Side-chain substitutions in an antibody Fv against ribosomal protein uL23

The starting design was an antibody Fv modelled against bacterial uL23, a protein of the large ribosomal subunit. All structures and binding changes here were computed from predicted interfaces, and none was measured. Residues are numbered sequentially along each chain.

Target sequence: MEAYEIIKEPIISEKATEMNTKFNQVVFKVDKRANKYQIKKAVEKIYEKNGVRVDKVRTMNVPGKLKRVRSRAGRLSGWKKAIVSLKKGSKLEFQ

Starting design: VH: EVQLVESGGGLVQPGGSLRLSCAASGFSVSNYGIHWVRQAPGKGLEWVASIFVGIGLRSYADSVKGRFTISADTSKNTAYLQMNSLRAEDTAVYYCARGIEEKYGGDKIVLHGFAYWGQGTLVTVSS VL: DIQMTQSPSSLSASVGDRVTITCRASQSIGNNLAWYQQKPGKAPKLLIYSASTLQSGVPSRFSGSRSGTDFTLTISSLQPEDFATYYCQQSNILTSTFGQGTKVEIK

Folding the sequences together gives this model.
């Protein structure tokens, strides 16, 4: 998988902002098939010109939204959230 | 009502600098991505740079890396594009834009598509 | 680096015609594709996002579809106000790329 196939979209929330400002963490929606190592390498590849180094990656599966199918409750396909901790001095920005 | 207003365009010599502003209203810039897109006279659209202030992300097109810097001031609800080492090929109308979002629980996923645009500001780089 | 190849670069059509514009991504982008309309002197207007989702306020004669890395914008019955230039766009978190544009002209 190419790096841009792994890292999909940013997650924006009060929690994500706090994680960024307090713990140098960034939260992404990622490909459901990607493991922590692939996610780490994807972030480092995408930001290699900035010298970004990833300390660790935590992942979690997020359940899909509830839906009704023939008057029964069901779920849409879930997705994977990744919390990427950057090593000291690394930021996901071009300086 | 969501609005974006660009300012700071003008005439500048090659090698010069300009700073564009994108004043936002009706939303907080810290909760969205803000994007700069330019269009040279008679040409197509070209993405220039994006900032996601609330999560510390910035990105640039290869054509402007090292010369342009995107930033934001959340207290003024304004994004900026600092343009240095300007070249004739940087002549364009510069738009700022905001993406669409989709909420999922307490999270906000920034979806593709720029639903809100300013009216643009013209930058002319000429001797 | 994702390239978006848009075709045709221009076309001539009459009011009432069905118009189809195609955009091909150089690699898989999922449904991360938007379509825009632009008239001279104006900012672009979002028509379609997520490949097939119609933006609020956009007439239902506009539709988008995907087959693999091929994306299609269709105008089912062209109206006088639809003569404009159309752009596709992919965006991921780190980059965005527009197609070259398709000018739709009066025949």
């Amino acid at each position: 998988m190419e790096a841009y196939e792994i890292i999909k979209e940013p997650i924006i929330s009060e929690k994500a902002t706090e994680m960024n400002t307090k713990f140098n963490q960034v939260v992404f929606k990622v490909d459901k098939r990607a493991n922590k190592y692939q996610i780490k390498k994807a972030v480092e590849k995408i930001y290699e010109k900035n010298g970004v180094r990833v300390d660790k990656v935590r992942t979690m599966n997020v359940p899909g939204k509830l839906k009704r199918v023939r008057s029964r409750a069901g779920r849409l396909s879930g997705w994977k959230k990744a919390i990427v901790s950057l090593k000291k001095g690394s930021k996901l920005e071009f300086q | 009502e969501v609005q974006l207003v660009e300012s700071g365009g003008g005439l500048v010599q090659p090698g010069g600098s300009l700073r564009l502003s994108c004043a936002a209203s009706g939303f907080s810039v810290s909760n969205y991505g803000i994007h700069w897109v330019r269009q040279a006279p008679g040409k197509g659209l070209e993405w220039v740079a994006s900032i996601f202030v609330g999560i510390g992300l910035r990105s640039y097109a290869d054509s402007v890396k090292g010369r342009f810097t995107i930033s934001a001031d959340t207290s003024k609800n304004t994004a900026y594009l600092q343009m240095n080492s300007l070249r004739a090929e940087d002549t364009a109308v510069y738009y700022c834009a905001r993406g669409i979002e989709e909420k999922y629980g307490g999270d906000k996923i920034v979806l593709h598509g720029f639903a809100y645009w300013g009216q643009g500001t013209l930058v002319t780089v000429s001797s | 680096d994702i390239q978006m190849t848009q075709s045709p670069s221009s076309l001539s059509a009459s009011v009432g015609d069905r118009v189809t514009i195609t955009c091909r991504a150089s690699q898989s982008i999922g449904n991360n594709l938007a379509w825009y309309q632009q008239k001279p002197g104006k900012a672009p207007k979002l028509l379609i996002y997520s490949a097939s989702t119609l933006q609020s306020g956009v007439p239902s004669r506009f539709s988008g579809s995907r087959s693999g890395t091929d994306f299609t914008l269709t105008i089912s019955s062209l109206q006088p106000e639809d003569f404009a230039t159309y752009y596709c766009q992919q965006s991921n978190i780190l980059t965005s790329t527009f197609g070259q544009g398709t000018k739709v002209e009066i025949k």

Heavy-chain CDR-H3 lay along the target strand containing P10, I11 and I12, and reached across to target W79 and K81. CDR-H2 touched target P10, T17 and the loop around L92. Light-chain CDR-L3 rested against target Y4, F28, I46 and Y47. This design was the first running best.

1. Heavy-chain I109→L was paired with light-chain L94→H. The isoleucine had packed against target E9, K29 and W79, and the leucine against target Y4, I46 and Y47. The mutant ranked worse and was dropped. It could not be placed reliably on the target, so its contacts are unknown. A polar histidine may suit that hydrophobic patch poorly, but either substitution could have been responsible.

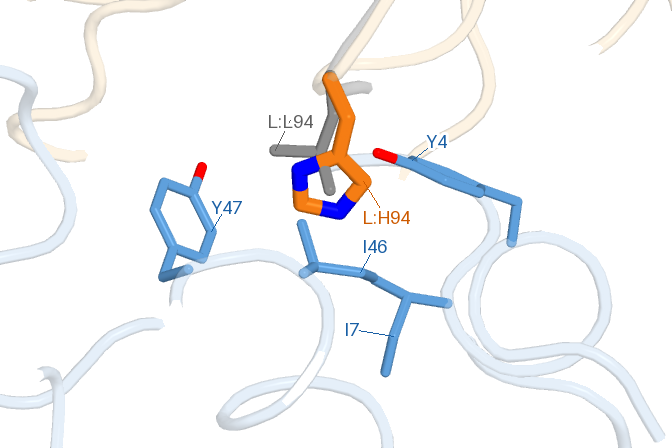
Light-chain L94→H, overlaid on the earlier pose near target Y4, I46 and Y47, with the old side chain gray, the new one orange and target residues blue. The close-ups each come from a single predicted structure, whose polar contacts are dashed; some don't hold up in repeat predictions, and the text doesn't count them.

2. Heavy-chain I34→M changed a residue with no stable target contact, and heavy-chain K108→F one that packed on target I12 and shared a backbone hydrogen bond with it. Predicted binding was stronger, and the mutant became the running best. F108 kept both interactions, while heavy-chain V110 gained a backbone hydrogen bond to target P10. A phenyl ring plausibly suits isoleucine better than a charged lysine does, although M34 may have contributed.

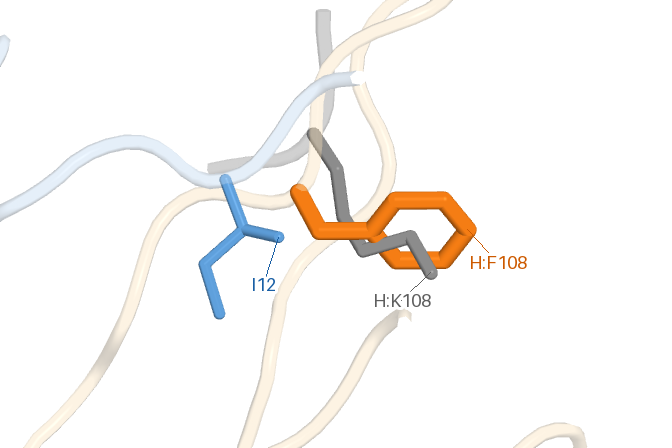
Heavy-chain K108→F beside target I12.

3. Heavy-chain G56→E and V110→Y came together. The glycine had grazed target N20 and E93, whereas the valine packed on target P10 and I12 and bonded to the P10 backbone. This mutant scored below the running best and was discarded. E56 only brushed target L92, and Y110 lost both the packing and the hydrogen bond. Tyrosine may be too bulky to lie against this strand.

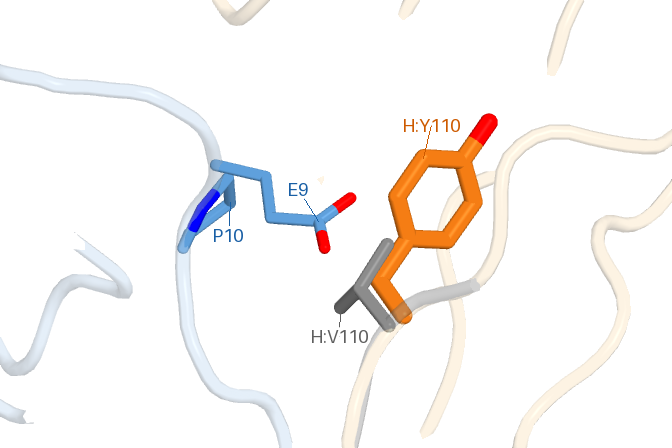
Heavy-chain V110→Y near target E9 and P10, with the old binder overlaid on the new pose.

4. Heavy-chain F52→Y added a hydroxyl to a CDR-H2 ring that by then only skimmed target I12. The predicted effect was neutral, so phenylalanine stayed. Tyrosine made the same faint contact, and its hydroxyl apparently found no partner on the target.

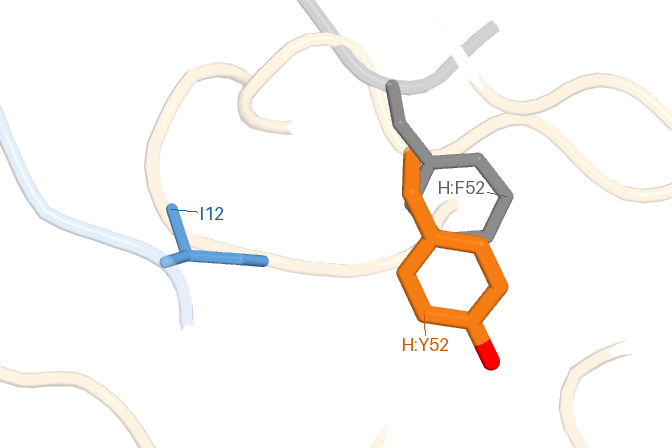
Heavy-chain F52→Y near target I12.

5. Heavy-chain E101→R reversed the charge of a CDR-H3 residue lacking any steady contact with the target. The mutant ranked better and took over as the running best. Arginine made no steady contact either, though heavy-chain I55 gained packing on target A16, and heavy-chain I109 on target I11. Direct contacts did not explain the gain; a more favorable charge near the acidic target E14 is one possibility.

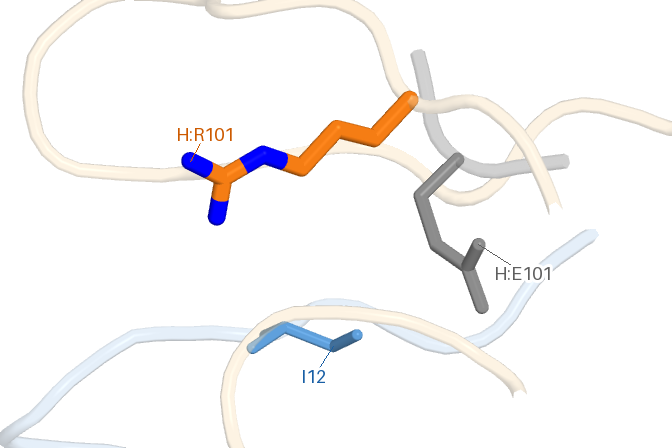
Heavy-chain E101→R, shown with target I12.

6. Heavy-chain G106→D, D107→E and V110→L were combined. G106 had grazed target S13, D107 packed on target I11 and formed a salt bridge with K81, and V110 held target P10 and I12. The mutant scored level with the running best and was not kept. D106 remained peripheral, E107 preserved the salt bridge and reached target S13, and L110 retained the valine's contacts. The conserved chemistry at 107 and 110 may explain the tolerance.

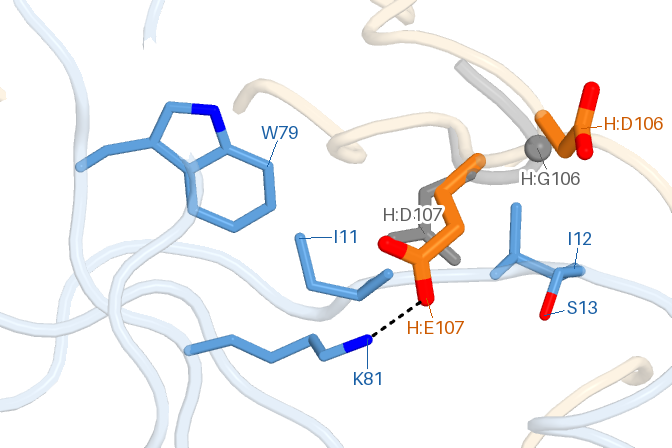
Heavy-chain D107→E and G106→D near target I11, S13 and K81.

7. Heavy-chain F52→Y, G106→D and V110→L were tried as a set. F52 and G106 had lain just within reach of target I12 and S13, respectively, while V110 sat on target P10 and I12. The predicted effect was positive, and all three substitutions entered the running best. Y52 now packed on target P10, and L110 kept the strand contacts. Heavy-chain H112 hydrogen-bonded to the target K8 backbone and light-chain S28 to target E5, but those bonds had also appeared in mutant 6. Since Y52 alone had been neutral, the gain may have depended on the combination.

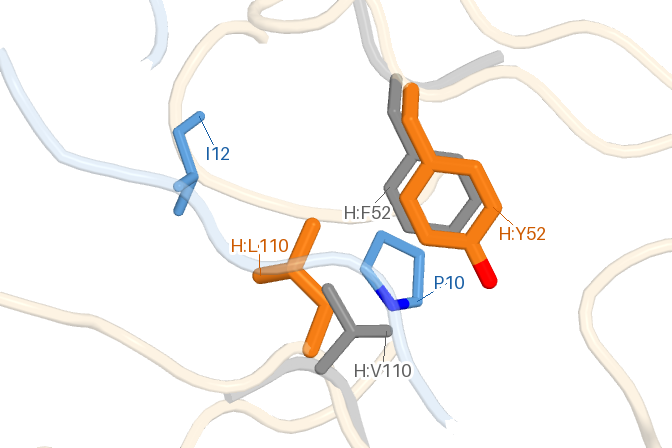
Heavy-chain V110→L and F52→Y beside target P10 and I12.

8. Heavy-chain D107→H replaced the aspartate that packed on target I11 and paired with K81. Predicted binding was much weaker, and the substitution was rejected. Histidine still touched target I11, but offered K81 a hydrogen bond in place of the salt bridge. Because the position changed alone, this strongly suggests that the lysine favors a negatively charged partner.

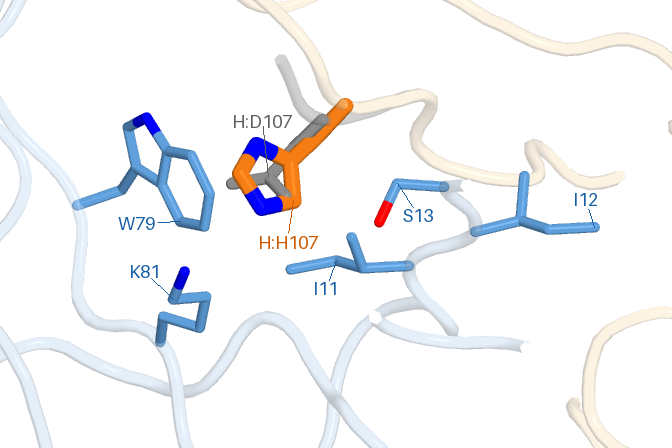
Heavy-chain D107→H near target I11 and K81.

9. Heavy-chain R58→P accompanied heavy-chain D107→E. The arginine had shared a backbone hydrogen bond with target L92 and packed on E93, while the aspartate contacted target I11 and K81. The mutant scored above the running best and replaced it. E107 retained the salt bridge. Proline, which cannot donate a backbone hydrogen bond, made no lasting target contact, and the pose shifted. CDR-H2 gave up its bonds to target T17 and N20, while heavy-chain I55 gained packing on target V26 and F28, and heavy-chain N31 on target I12. This hydrophobic seating may explain the gain, though neither substitution was tested alone.

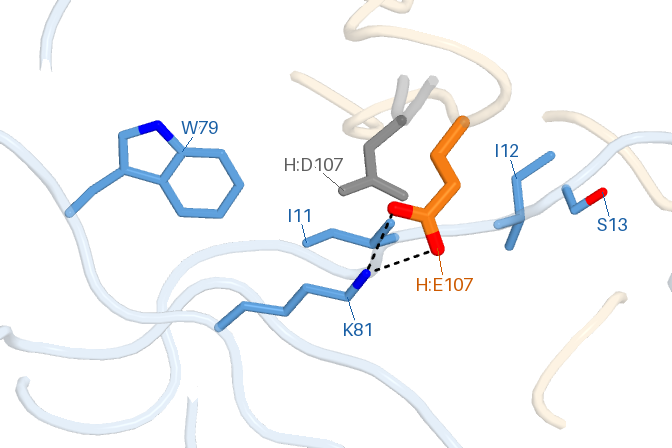
Heavy-chain D107→E near target I11 and K81.

10. Heavy-chain I100→P and F108→Y were joined by light-chain L94→G. I100 had no regular target contact, F108 bonded to the target I12 backbone and now packed on E14, and L94 packed on target Y4 and I46. The predicted effect was negative, leaving the running best unchanged. P100 also stayed off the target, Y108 kept the bond but lost the packing, and G94 scarcely reached target I46. Uncovering the hydrophobic patch was a likely cost.

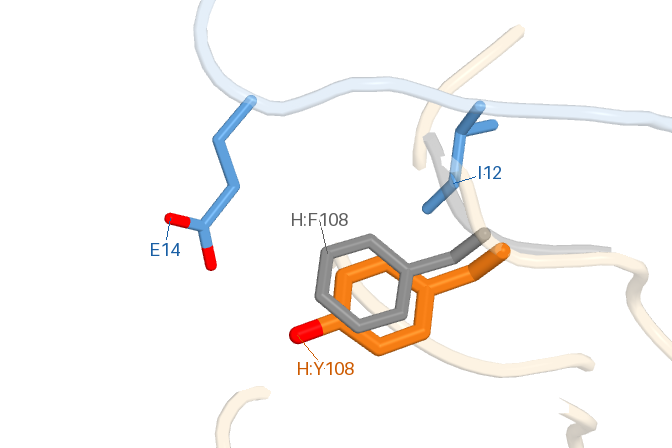
Heavy-chain F108→Y beside target I12 and E14.

11. Heavy-chain G56→I and I109→S altered a glycine lying loosely against target Y47, L92 and F94, and an isoleucine packed on target E9 and W79. The mutant ranked far worse and was set aside. I56 reached target F28, while S109 hydrogen-bonded to target E9 but left W79. A small polar group probably could not replace packing on tryptophan, although filling the glycine position may also have strained CDR-H2.

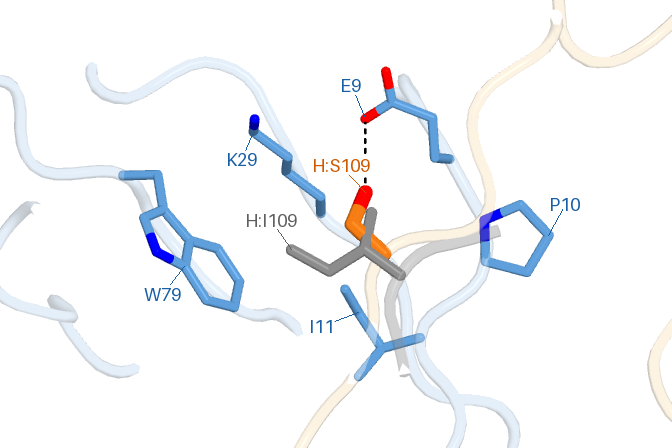
Heavy-chain I109→S near target E9 and W79.

12. Heavy-chain R101→T and L110→V were combined with light-chain G30→Y. In the running best, R101 formed a salt bridge with target E14, L110 held target P10 and I12, and G30 had no steady contact. The mutant scored far below it and was dropped. The salt bridge vanished, V110 kept the strand contacts, and Y30 merely brushed target K8. The pose also shifted, taking heavy-chain I55 off target P10 and V26. Loss of the positive charge is a plausible cause, consistent with mutant 5.

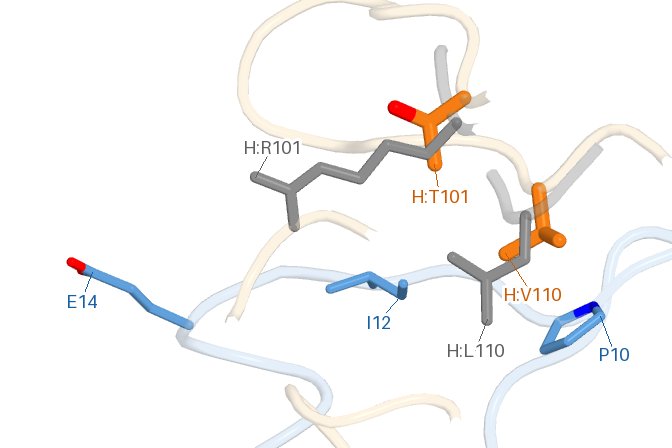
Heavy-chain L110→V and R101→T near target P10, I12 and E14.

13. Heavy-chain Y52→V and L110→P changed two residues that packed on target P10; the leucine also bonded to its backbone and touched I12. Predicted binding was far weaker, so neither was retained. Both new side chains packed on target P10 and I12, but the backbone bond was gone and the pose moved. Proline's lack of an amide hydrogen probably broke the strand pairing, and losing the ring at 52 may have added to the cost.

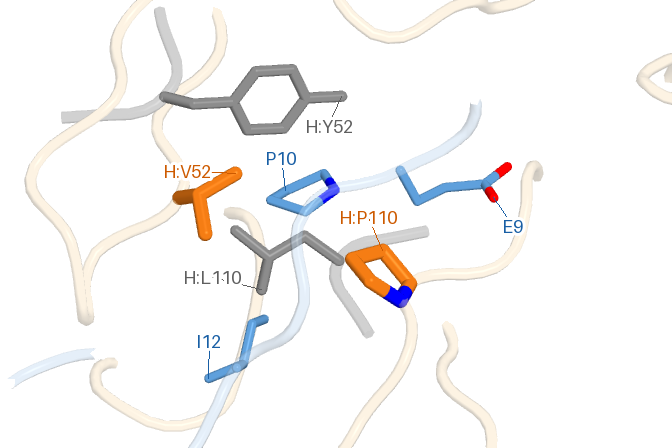
Heavy-chain L110→P and Y52→V beside target P10 and I12.

14. Heavy-chain V53→T, G56→D and L57→P all fell in CDR-H2. V53 had packed on target F94, G56 lay lightly against target Y47, L92 and F94, and L57 covered target I46 and Y47. The predicted effect was strongly negative, and the running best stood. In a shifted pose, T53 left target F94, D56 made only glancing contacts, and P57 moved to target E93 and F94. Added polarity and an altered backbone probably fitted this hydrophobic surface poorly.

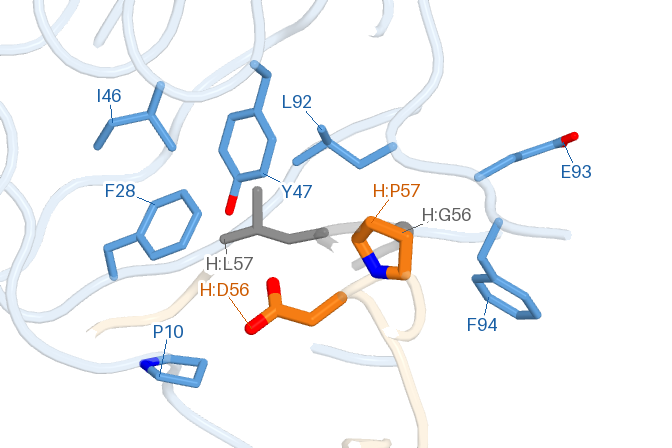
Heavy-chain L57→P and G56→D near target I46, Y47, E93 and F94.

15. Light-chain N92→D and L94→F replaced residues that both packed on target Y4, with L94 also touching I46. The mutant ranked much worse and was discarded. These local contacts survived, but heavy-chain I55 lost target F28 and its backbone bond to Y47, and heavy-chain L57 lost target I46. The larger ring or the new charge may have disturbed the neighboring CDR-H2.

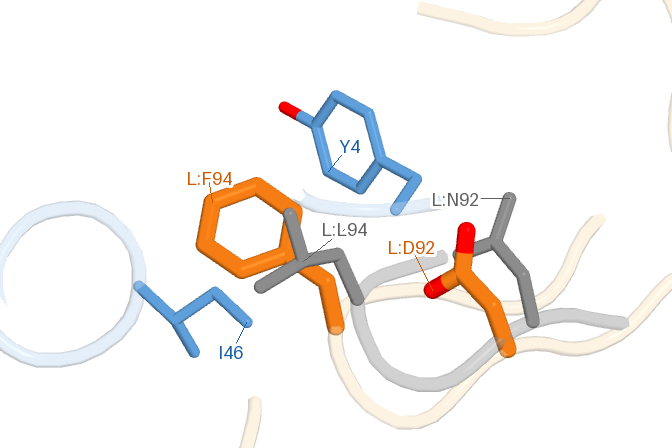
Light-chain L94→F and N92→D beside target Y4 and I46.

16. Heavy-chain G54→V was paired with light-chain I93→S. The glycine had grazed target T21, while the isoleucine nestled among target Y4, I7, P10 and I46. The mutant scored well below the running best and was not carried forward. The pose shifted, with V54 packing on target I12 and T17, and S93 retaining only target Y4. Serine was probably too small and polar for that cluster, though valine may also have displaced its loop.

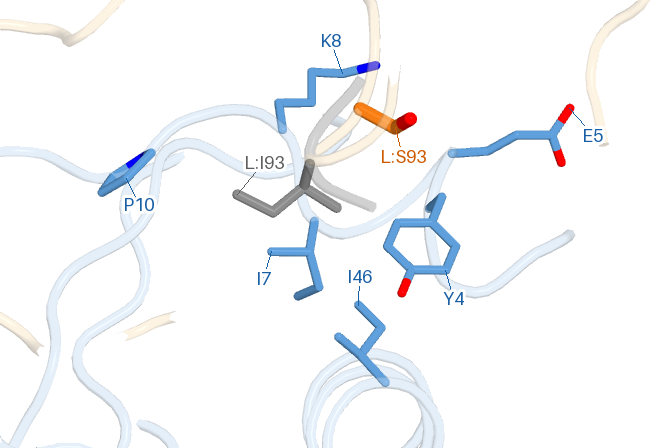
Light-chain I93→S among target Y4, I7, P10 and I46.

17. Heavy-chain Y52→L exchanged the aromatic ring on target P10 for a branched aliphatic group. Predicted binding was much weaker, and tyrosine stayed. Leucine still packed on target P10, but heavy-chain I55 lost its contacts with target F28 and Y47, and heavy-chain N31 left target I12. With phenylalanine and tyrosine equivalent earlier, the flat ring seems to matter, perhaps by bracing CDR-H2.

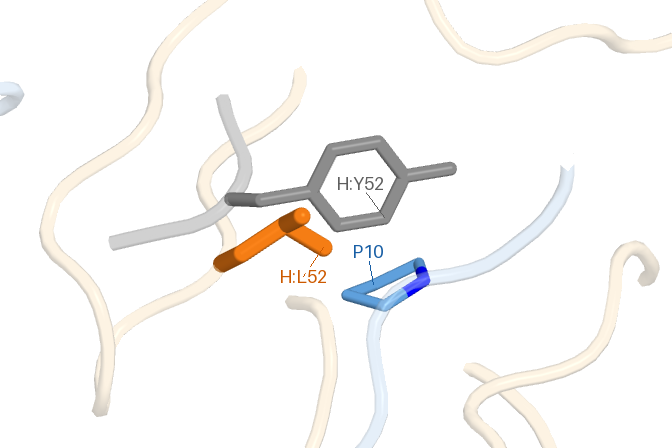
Heavy-chain Y52→L beside target P10.

18. Heavy-chain R101→E, F108→K and L110→V restored three starting residues. R101 and F108 had engaged target E14, while F108 and L110 bonded to the backbone of target I12 and P10, respectively. The predicted effect was sharply negative, and the reversions were rejected. The contacts with target E14 disappeared, as did the bond to P10, though K108 still bonded to I12. Glutamate at 101 may also have repelled target E14.

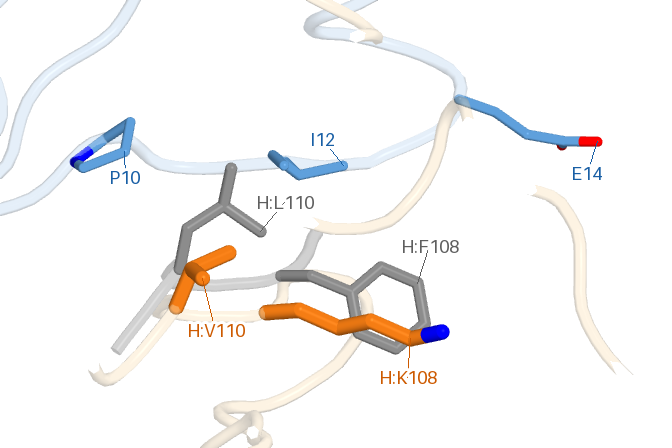
Heavy-chain L110→V and F108→K near target P10, I12 and E14.

The overall best was mutant 9, which had a confidently predicted interface and ranked far better than the start. It carried heavy-chain I34→M, F52→Y, R58→P, E101→R, G106→D, D107→E, K108→F and V110→L, with the light chain unchanged.

Final design: VH: EVQLVESGGGLVQPGGSLRLSCAASGFSVSNYGMHWVRQAPGKGLEWVASIYVGIGLPSYADSVKGRFTISADTSKNTAYLQMNSLRAEDTAVYYCARGIREKYGDEFILLHGFAYWGQGTLVTVSS VL: DIQMTQSPSSLSASVGDRVTITCRASQSIGNNLAWYQQKPGKAPKLLIYSASTLQSGVPSRFSGSRSGTDFTLTISSLQPEDFATYYCQQSNILTSTFGQGTKVEIK

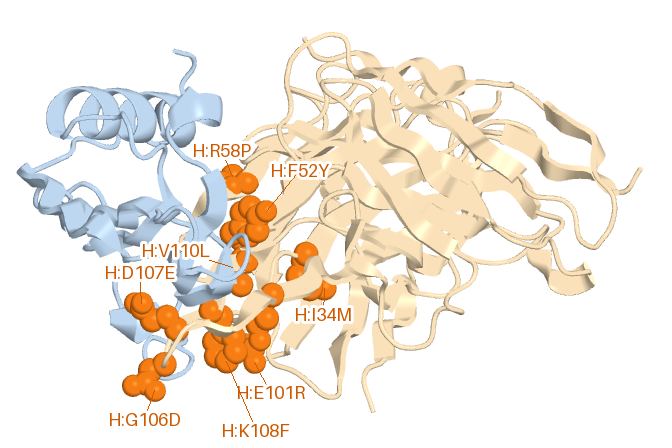
The final complex, with the target pale blue, the binder pale orange and side chains that differ from the start as orange spheres.

For this target, the predictions favor a CDR-H3 that pairs with the backbone at target P10 and I12. Heavy-chain 108 and 110 provide that pairing, preferably as phenylalanine and a medium aliphatic residue, while isoleucine at heavy-chain 109 covers target W79. Complementary charges flank the strand: an acid at heavy-chain 107 for target K81, and arginine at heavy-chain 101 for target E14.

The models also favor an aromatic ring at heavy-chain 52 against target P10, and aliphatic residues at heavy-chain 53, 55 and 57 over the surface formed by target V26, F28, I46, Y47 and F94. Light-chain I93 and L94 extend this hydrophobic cover to target Y4.

The clearest predicted penalties came from removing the acid at heavy-chain 107 or the ring at heavy-chain 52. On weaker evidence, from combined substitutions, the predictions also disfavor proline or tyrosine at heavy-chain 110, replacement of the heavy-chain glycines at 54 and 56, and small or polar residues at heavy-chain 109 and light-chain 93 and 94.